Nanobody design against a DUF3298 domain-containing protein

The target is a DUF3298 domain-containing protein from Mycobacteriaceae.

Target sequence: MDDGELPGGFGSGVTRIGSGVVAGRIVLLWYGKGAAHPNQSLGTVVIATHTATPITVDDLYQDRAAAQARLRTLLPQLDTSGRLNESAVSGEDIDANWLPTSSGLEVYVSVAHVMGDYVVVTVPWDQIADQLRPGMLDVLRAD

Starting nanobody (VHH), numbered sequentially along the chain: DVQLQASGGGSVQAGGSLRLSCVASQNVSSFDSVGWYRQVPGSQRERVALIFKDSTFYAGSVEGRFTISRDNAKNSIYLQMNNLKPEDSAVYYCRAGKKRIYWGQGTQVTVSS

Here is the predicted structure of the unmutated complex.
Amino acid sequence: MDDGELPGGFGSGVTRIGSGVVAGRIVLLWYGKGAAHPNQSLGTVVIATHTATPITVDDLYQDRAAAQARLRTLLPQLDTSGRLNESAVSGEDIDANWLPTSSGLEVYVSVAHVMGDYVVVTVPWDQIADQLRPGMLDVLRAD
Amino acid sequence: DVQLQASGGGSVQAGGSLRLSCVASQNVSSFDSVGWYRQVPGSQRERVALIFKDSTFYAGSVEGRFTISRDNAKNSIYLQMNNLKPEDSAVYYCRAGKKRIYWGQGTQVTVSS
Repeated sequence: MDDGELPGGFGSGVTRIGSGVVAGRIVLLWYGKGAAHPNQSLGTVVIATHTATPITVDDLYQDRAAAQARLRTLLPQLDTSGRLNESAVSGEDIDANWLPTSSGLEVYVSVAHVMGDYVVVTVPWDQIADQLRPGMLDVLRAD
Repeated sequence: DVQLQASGGGSVQAGGSLRLSCVASQNVSSFDSVGWYRQVPGSQRERVALIFKDSTFYAGSVEGRFTISRDNAKNSIYLQMNNLKPEDSAVYYCRAGKKRIYWGQGTQVTVSS
């Protein structure tokens, strides 16, 4: 099992150290039993600094189903690579892997291996902020 | 700023062929992503073909019949459409992407049975 890197230069590491959160991702490369090609797995984690507890997708959104509907519309539109289509964003957990950035919500969408395993799309904060729980945006963006 | 000009549409009988062209105002080799999409009235745009870096992808409905290609010397993106079917009738749009997404203005393809 080795360090992986998603298309676009997204490797393992701490991605944000702010006063409200500390966040990072791990990308691992492995071969499944009998596989002809390696696979990549991704984990993201966001920790609230004042409670030292994880912020999950269930903590993030006021109404997760509504947020997912918004993301299914936005993610293909914002994906400059063109790899996402309607079927790629139809899954139940399209929002499960995410990281806050200074410019927006970085979402990691699982796709078939031939498409790079994950497509990374940043949703500008002003296009998703109304879906977040009250106060969450300030926590995610605190320096 | 990048401009994309699509052309090559027209009317053809089922089983026929058409070749769409899309000329870019800048070097097409600079884009990570080039593709063709299509749209019928009342529906969302559908991805038909995509080149992303060195990989090429097709919608299942066109696989084996359509071929996307890129000609860097002519700053052009092509879609060769063979064995056309009435359900291929749509407005076809070329698209290019790197940090921003650029769309062509579209070209109509009409396939009669």

All structures and changes in binding described here are computed predictions, and none has been measured.

The first candidate makes the mutation F57I in the starting design, which serves as the reference until something improves on it. The binder's Phe57, in CDR2, rests against target Val114 and Met115. The binder with F57I is predicted to be a hit comparable to the reference, and the mutation is not kept. Ile57 touches only Met115, while binder Ser33 and Ser55 gain hydrogen bonds to the target backbone at Thr80 and Val114, respectively. These bonds may make up for the lost packing.

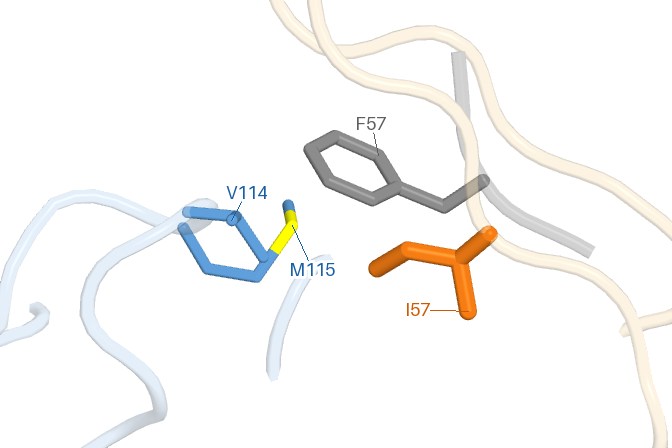
F57I beside target Val114 and Met115, with the old side chain in gray, the new one in orange and target residues in blue. Throughout, dashed lines are the polar contacts of just the one model drawn; the text follows the consensus of the predictions, so the two can differ.

F57D replaces the same ring, which lies against target Val114 and Met115, with a short acidic side chain. Per the model, it probably leaves recognition of the target intact, and the reference stays as it is. Asp57 still contacts Met115, and binder Ser55 again bonds to the backbone of Val114. Tolerance of a charge next to two hydrophobic residues suggests that this position is partly exposed to solvent.

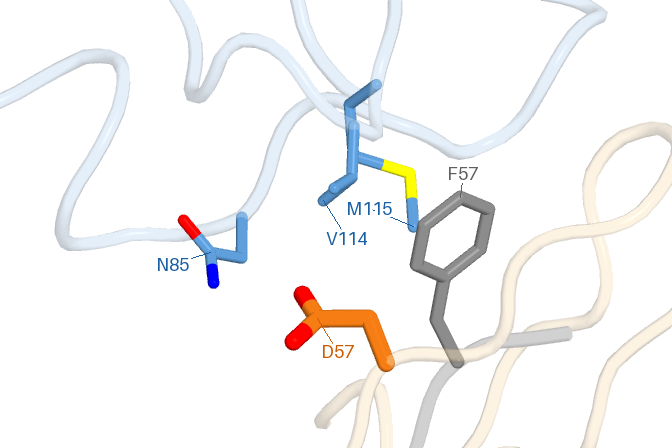
F57D with target Asn85, Val114 and Met115.

R95L changes a CDR3 arginine that hydrogen-bonds to the backbone of target Asp79. The variant's affinity is estimated to be far lower than that of the reference, so Arg95 stays. The model cannot place this candidate reliably on the target, which leaves no new contacts to interpret. A leucine side chain is shorter and cannot donate a hydrogen bond, so loss of the backbone link is a likely cause.

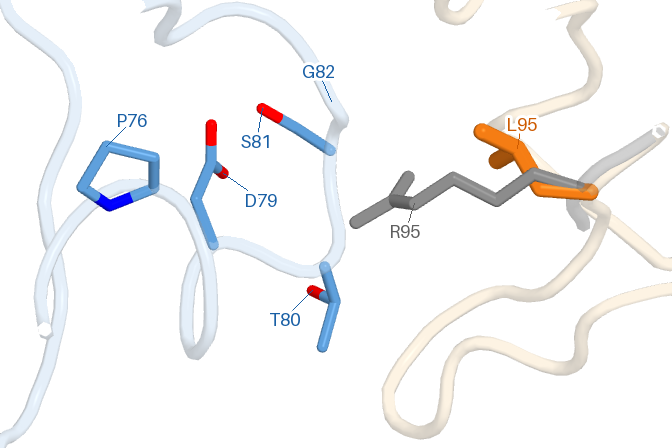
R95L overlaid on the reference pose, with target Pro76, Asp79, Thr80, Ser81 and Gly82.

In CDR1, S33K replaces a serine that sits against target Ser81 and hydrogen-bonds to its backbone. According to the prediction, the variant binds far worse than the reference, and it is set aside. No dependable bound structure emerges. Serine can make such a bond only at close range, so there is probably too little room here for a long, charged lysine.

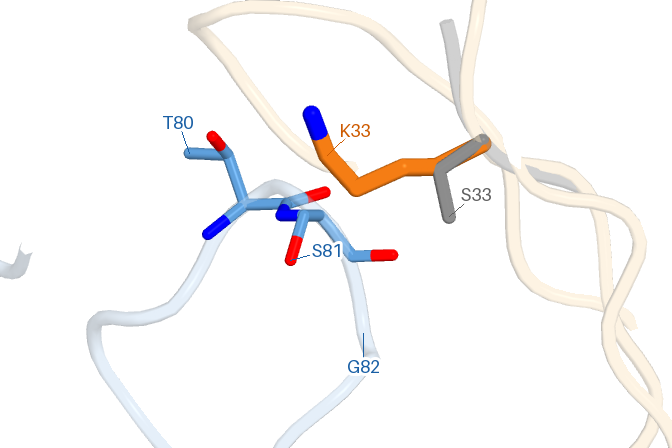
S33K overlaid on the reference pose, with target Thr80, Ser81 and Gly82.

F57M puts a flexible hydrophobic chain in place of the binder ring that touches target Val114 and Met115. In the model, the variant seems to bind about as strongly as the reference, which is retained. Met57 keeps the Met115 contact, and binder Ser33 and Ser55 pick up the same backbone bonds as with F57I. The similar results from three quite different side chains suggest that the aromatic ring is dispensable.

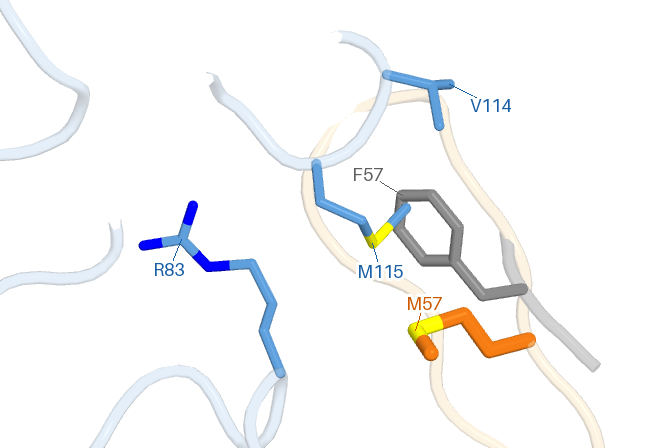
F57M with target Arg83, Val114 and Met115.

F52Q exchanges another CDR2 phenylalanine, one that lies against target Ser81 and Arg83, for a polar amide. The binder with F52Q is predicted to be a much weaker hit than the reference and is dropped. Its position on the target is uncertain. A flat ring can pack broadly along an arginine side chain, and flexible glutamine probably cannot supply an equivalent surface.

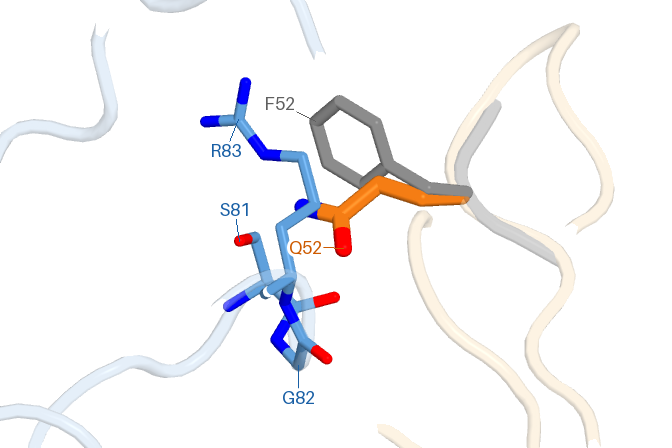
F52Q overlaid on the reference pose, with target Ser81, Gly82 and Arg83.

The next candidate combines F57Q with G97V. Binder Phe57 contacts target Val114 and Met115, whereas Gly97, in CDR3, only grazes target Thr80. Per the model, the pair probably impairs recognition of the target, and neither mutation is kept. The modelled complex is too uncertain to assign contacts. Since position 57 accepts other substitutions, G97V is the likelier cause, perhaps because valine crowds the loop or restricts its backbone, but neither change is tested alone.

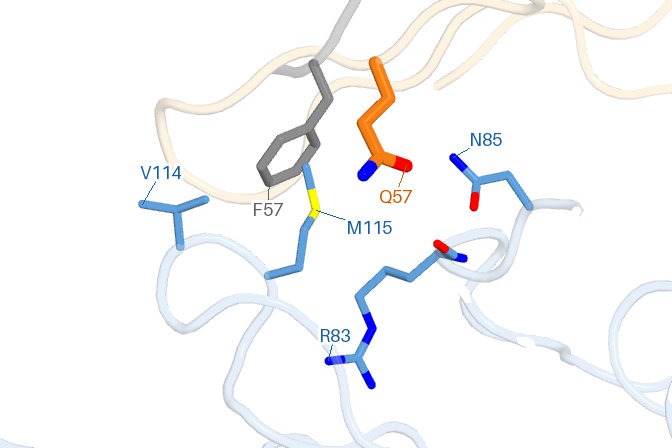
F57Q with target Arg83, Asn85, Val114 and Met115.

F52W enlarges the binder ring that meets target Ser81 and Arg83. This variant's affinity is estimated to be far higher than that of the reference, and it becomes the new reference. Trp52 keeps both contacts and also reaches target Pro7 and Met115, while binder Ser33 adds a hydrogen bond to the backbone of target Thr80. The larger indole appears to bridge three target loop segments that are distant in sequence, which would bury more surface and could steady the neighbouring bonds.

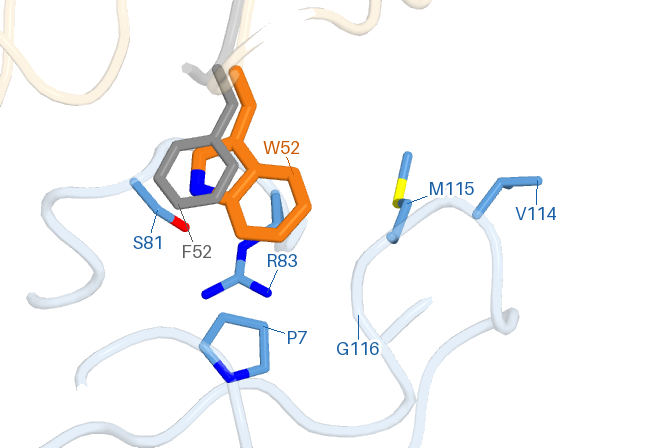
F52W with target Pro7, Ser81, Arg83, Val114, Met115 and Gly116.

With Trp52 in place, L50A and I101L are made together. Binder Leu50, in CDR2, covers target Gly82 and Arg83, and Ile101, in CDR3, touches target Leu78 and Thr80 in this reference. According to the prediction, the double variant binds far worse than the reference, and it is discarded. The model finds no reliable way to dock it. Alanine may leave a gap over the target loop, and leucine's different branching may fit poorly at position 101, but the two effects cannot be separated.

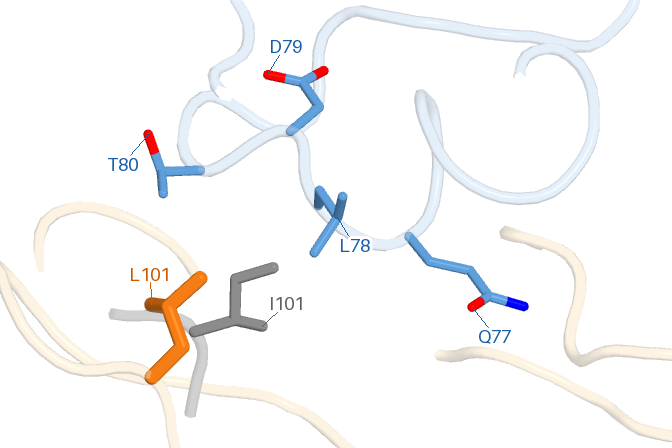
I101L with target Gln77, Leu78, Asp79 and Thr80.

R95S puts a small polar residue in place of binder Arg95, which now hydrogen-bonds to the target backbone at both Asp79 and Thr80. From the computation, the variant seems to bind much less strongly than the reference, so the arginine is retained. No trustworthy complex is obtained. Serine can donate a hydrogen bond, yet it fares poorly as leucine does, which suggests that the position needs arginine's reach, its multiple donors or its charge.

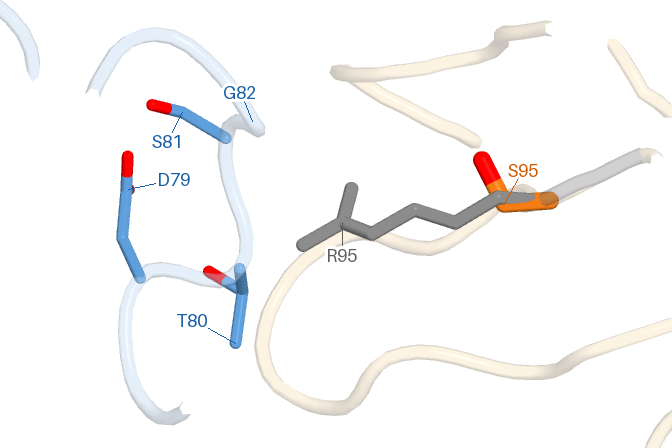
R95S overlaid on the reference pose, with target Asp79, Thr80, Ser81 and Gly82.

R100G removes the side chain of another CDR3 arginine, which makes only glancing contact with target Thr80. The binder with R100G is predicted to be on a par with the reference, and the mutation is not carried forward. Gly100 is just as marginal to Thr80. Arg100 therefore seems to contribute little, and the contrast with Arg95 points to specific contacts mattering more than the loop's overall positive charge.

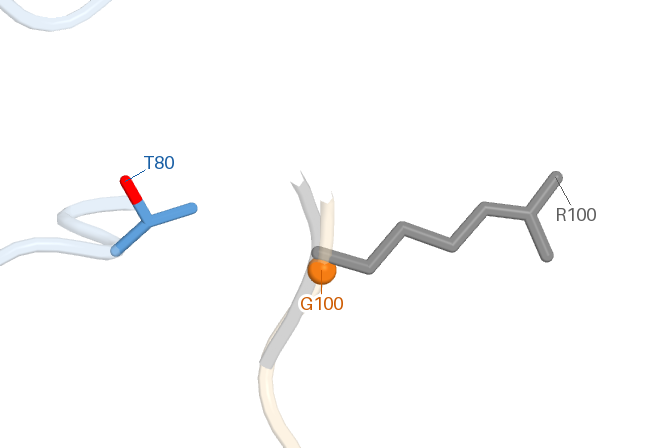
R100G with target Thr80.

Another candidate pairs R95L with I101L. In the reference, binder Arg95 bonds to the backbone of target Asp79 and Thr80, and Ile101 leans on target Leu78 and Thr80. Per the model, the pair probably impairs recognition of the target severely, and the reference is unchanged. The bound arrangement cannot be established. R95L already carries a large predicted penalty in the starting design and could account for this result, so little is learned about I101L.

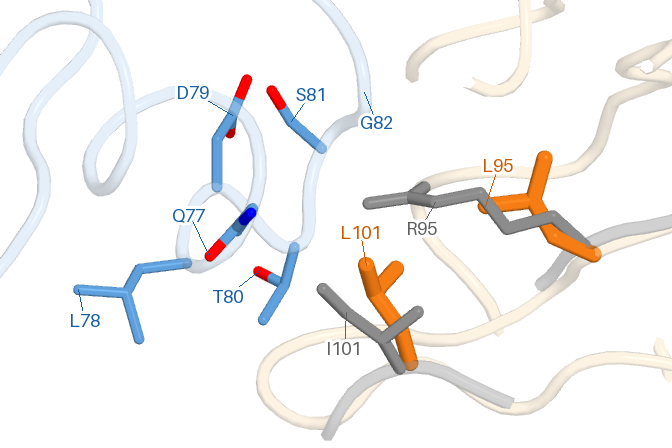
R95L and I101L overlaid on the reference pose, with target residues Gln77 through Gly82.

S33L places a hydrophobic side chain where binder Ser33 touches target Ser81 and bonds to the backbone of Thr80 and Ser81. The variant's estimated affinity is far below that of the reference, and Ser33 stays. The model settles on no convincing complex. Leucine and lysine differ in charge, but both are larger than serine and lack its hydroxyl, so crowding, lost hydrogen bonds or both could explain the two results.

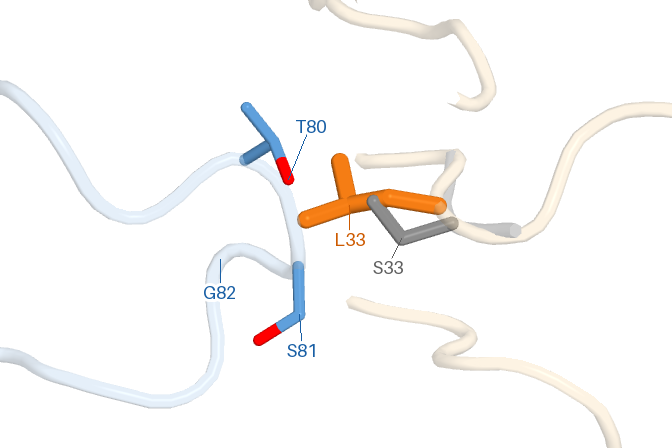
S33L overlaid on the reference pose, with target Thr80, Ser81 and Gly82.

W52Y substitutes tyrosine for the binder tryptophan that spans target Pro7, Ser81, Arg83 and Met115. According to the prediction, the variant binds worse than the reference, so Trp52 is kept. Tyr52 contacts only Ser81 and Arg83, as the original phenylalanine does. This supports the idea that tryptophan's advantage comes from the breadth of its two fused rings, which extend to Pro7 and Met115.

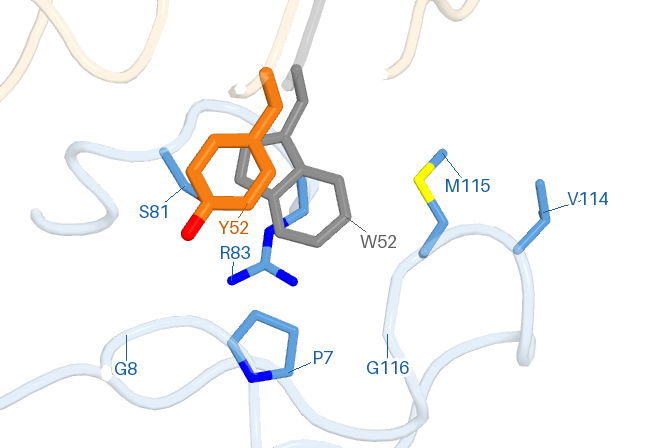
W52Y with target Pro7, Gly8, Ser81, Arg83, Val114, Met115 and Gly116.

L50T introduces a shorter, polar side chain where binder Leu50 lies over target Gly82 and Arg83. In the model, the variant seems to bind less strongly than the reference, and it is not adopted. Thr50 touches Gly82 and hydrogen-bonds to its backbone but no longer reaches Arg83. Binder Phe57 also shifts its contact from target Val114 to Arg83. The added hydrogen bond apparently does not repay the loss of leucine's nonpolar packing.

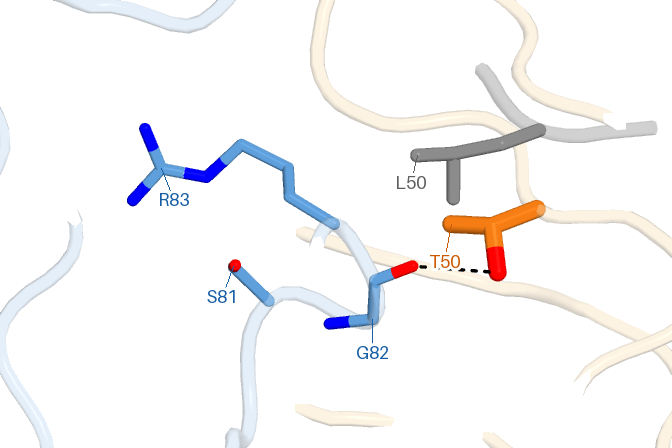
L50T with target Ser81, Gly82 and Arg83.

F57P and K98T are made together. Binder Phe57 rests on target Val114 and Met115, and Lys98, in CDR3, hydrogen-bonds through its own backbone to target Thr80. The binder with both mutations is predicted to be a stronger hit than the reference and takes its place. Pro57 touches Met115, Thr98 preserves the backbone bond, and binder Ser55 gains a bond to the backbone of Val114. That Ser55 bond also appears in candidates with no predicted gain, so the contacts alone do not explain the improvement. Proline may stiffen CDR2, or threonine may favor the bound shape of CDR3, but neither mutation can be credited separately.

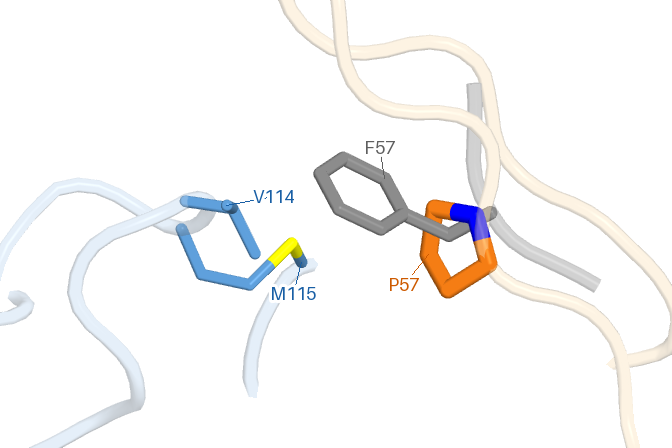
F57P with target Val114 and Met115.

The best design overall carries F52W, F57P and K98T. It is predicted to bind far better than the starting nanobody, with moderate confidence in the modelled interface.

Final sequence: DVQLQASGGGSVQAGGSLRLSCVASQNVSSFDSVGWYRQVPGSQRERVALIWKDSTPYAGSVEGRFTISRDNAKNSIYLQMNNLKPEDSAVYYCRAGTKRIYWGQGTQVTVSS

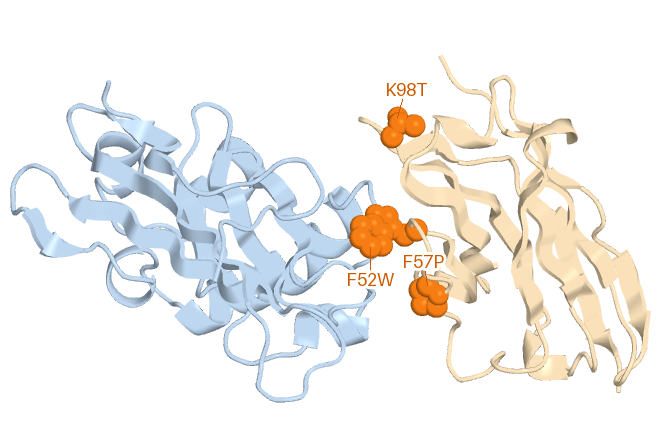
The whole final complex, with the target in pale blue, the binder in pale orange and the side chains changed by F52W, F57P and K98T as orange spheres.

The predictions favor a binder that grips the target loop from Asp79 to Arg83 largely through hydrogen bonds to that loop's backbone. On the binder, this calls for a small hydroxyl side chain at Ser33 and a long hydrogen-bond donor at Arg95. Framework Arg47 also bonds to the backbone of target Gly82 and Arg83 and touches Asn85, although no mutation tests its importance. Around these bonds, the predictions favor broad nonpolar packing. Tryptophan is the best residue tried at binder position 52, where in the final design it meets target Pro7, Arg83, Met115 and Gly116. Binder Leu50 covers target Gly82 and Arg83, and binder Ile101 rests on target Thr80, though Ile101 is never changed alone.

Binder positions 57 and 100 allow more freedom, and position 98 makes its bond through the backbone with either lysine or threonine. Pro57 and Thr98 are favored as a pair. The changes to avoid, according to the predictions, are bulky side chains at position 33, shorter replacements for Arg95, a smaller ring or a polar amide at position 52, and a shorter, polar residue in place of Leu50.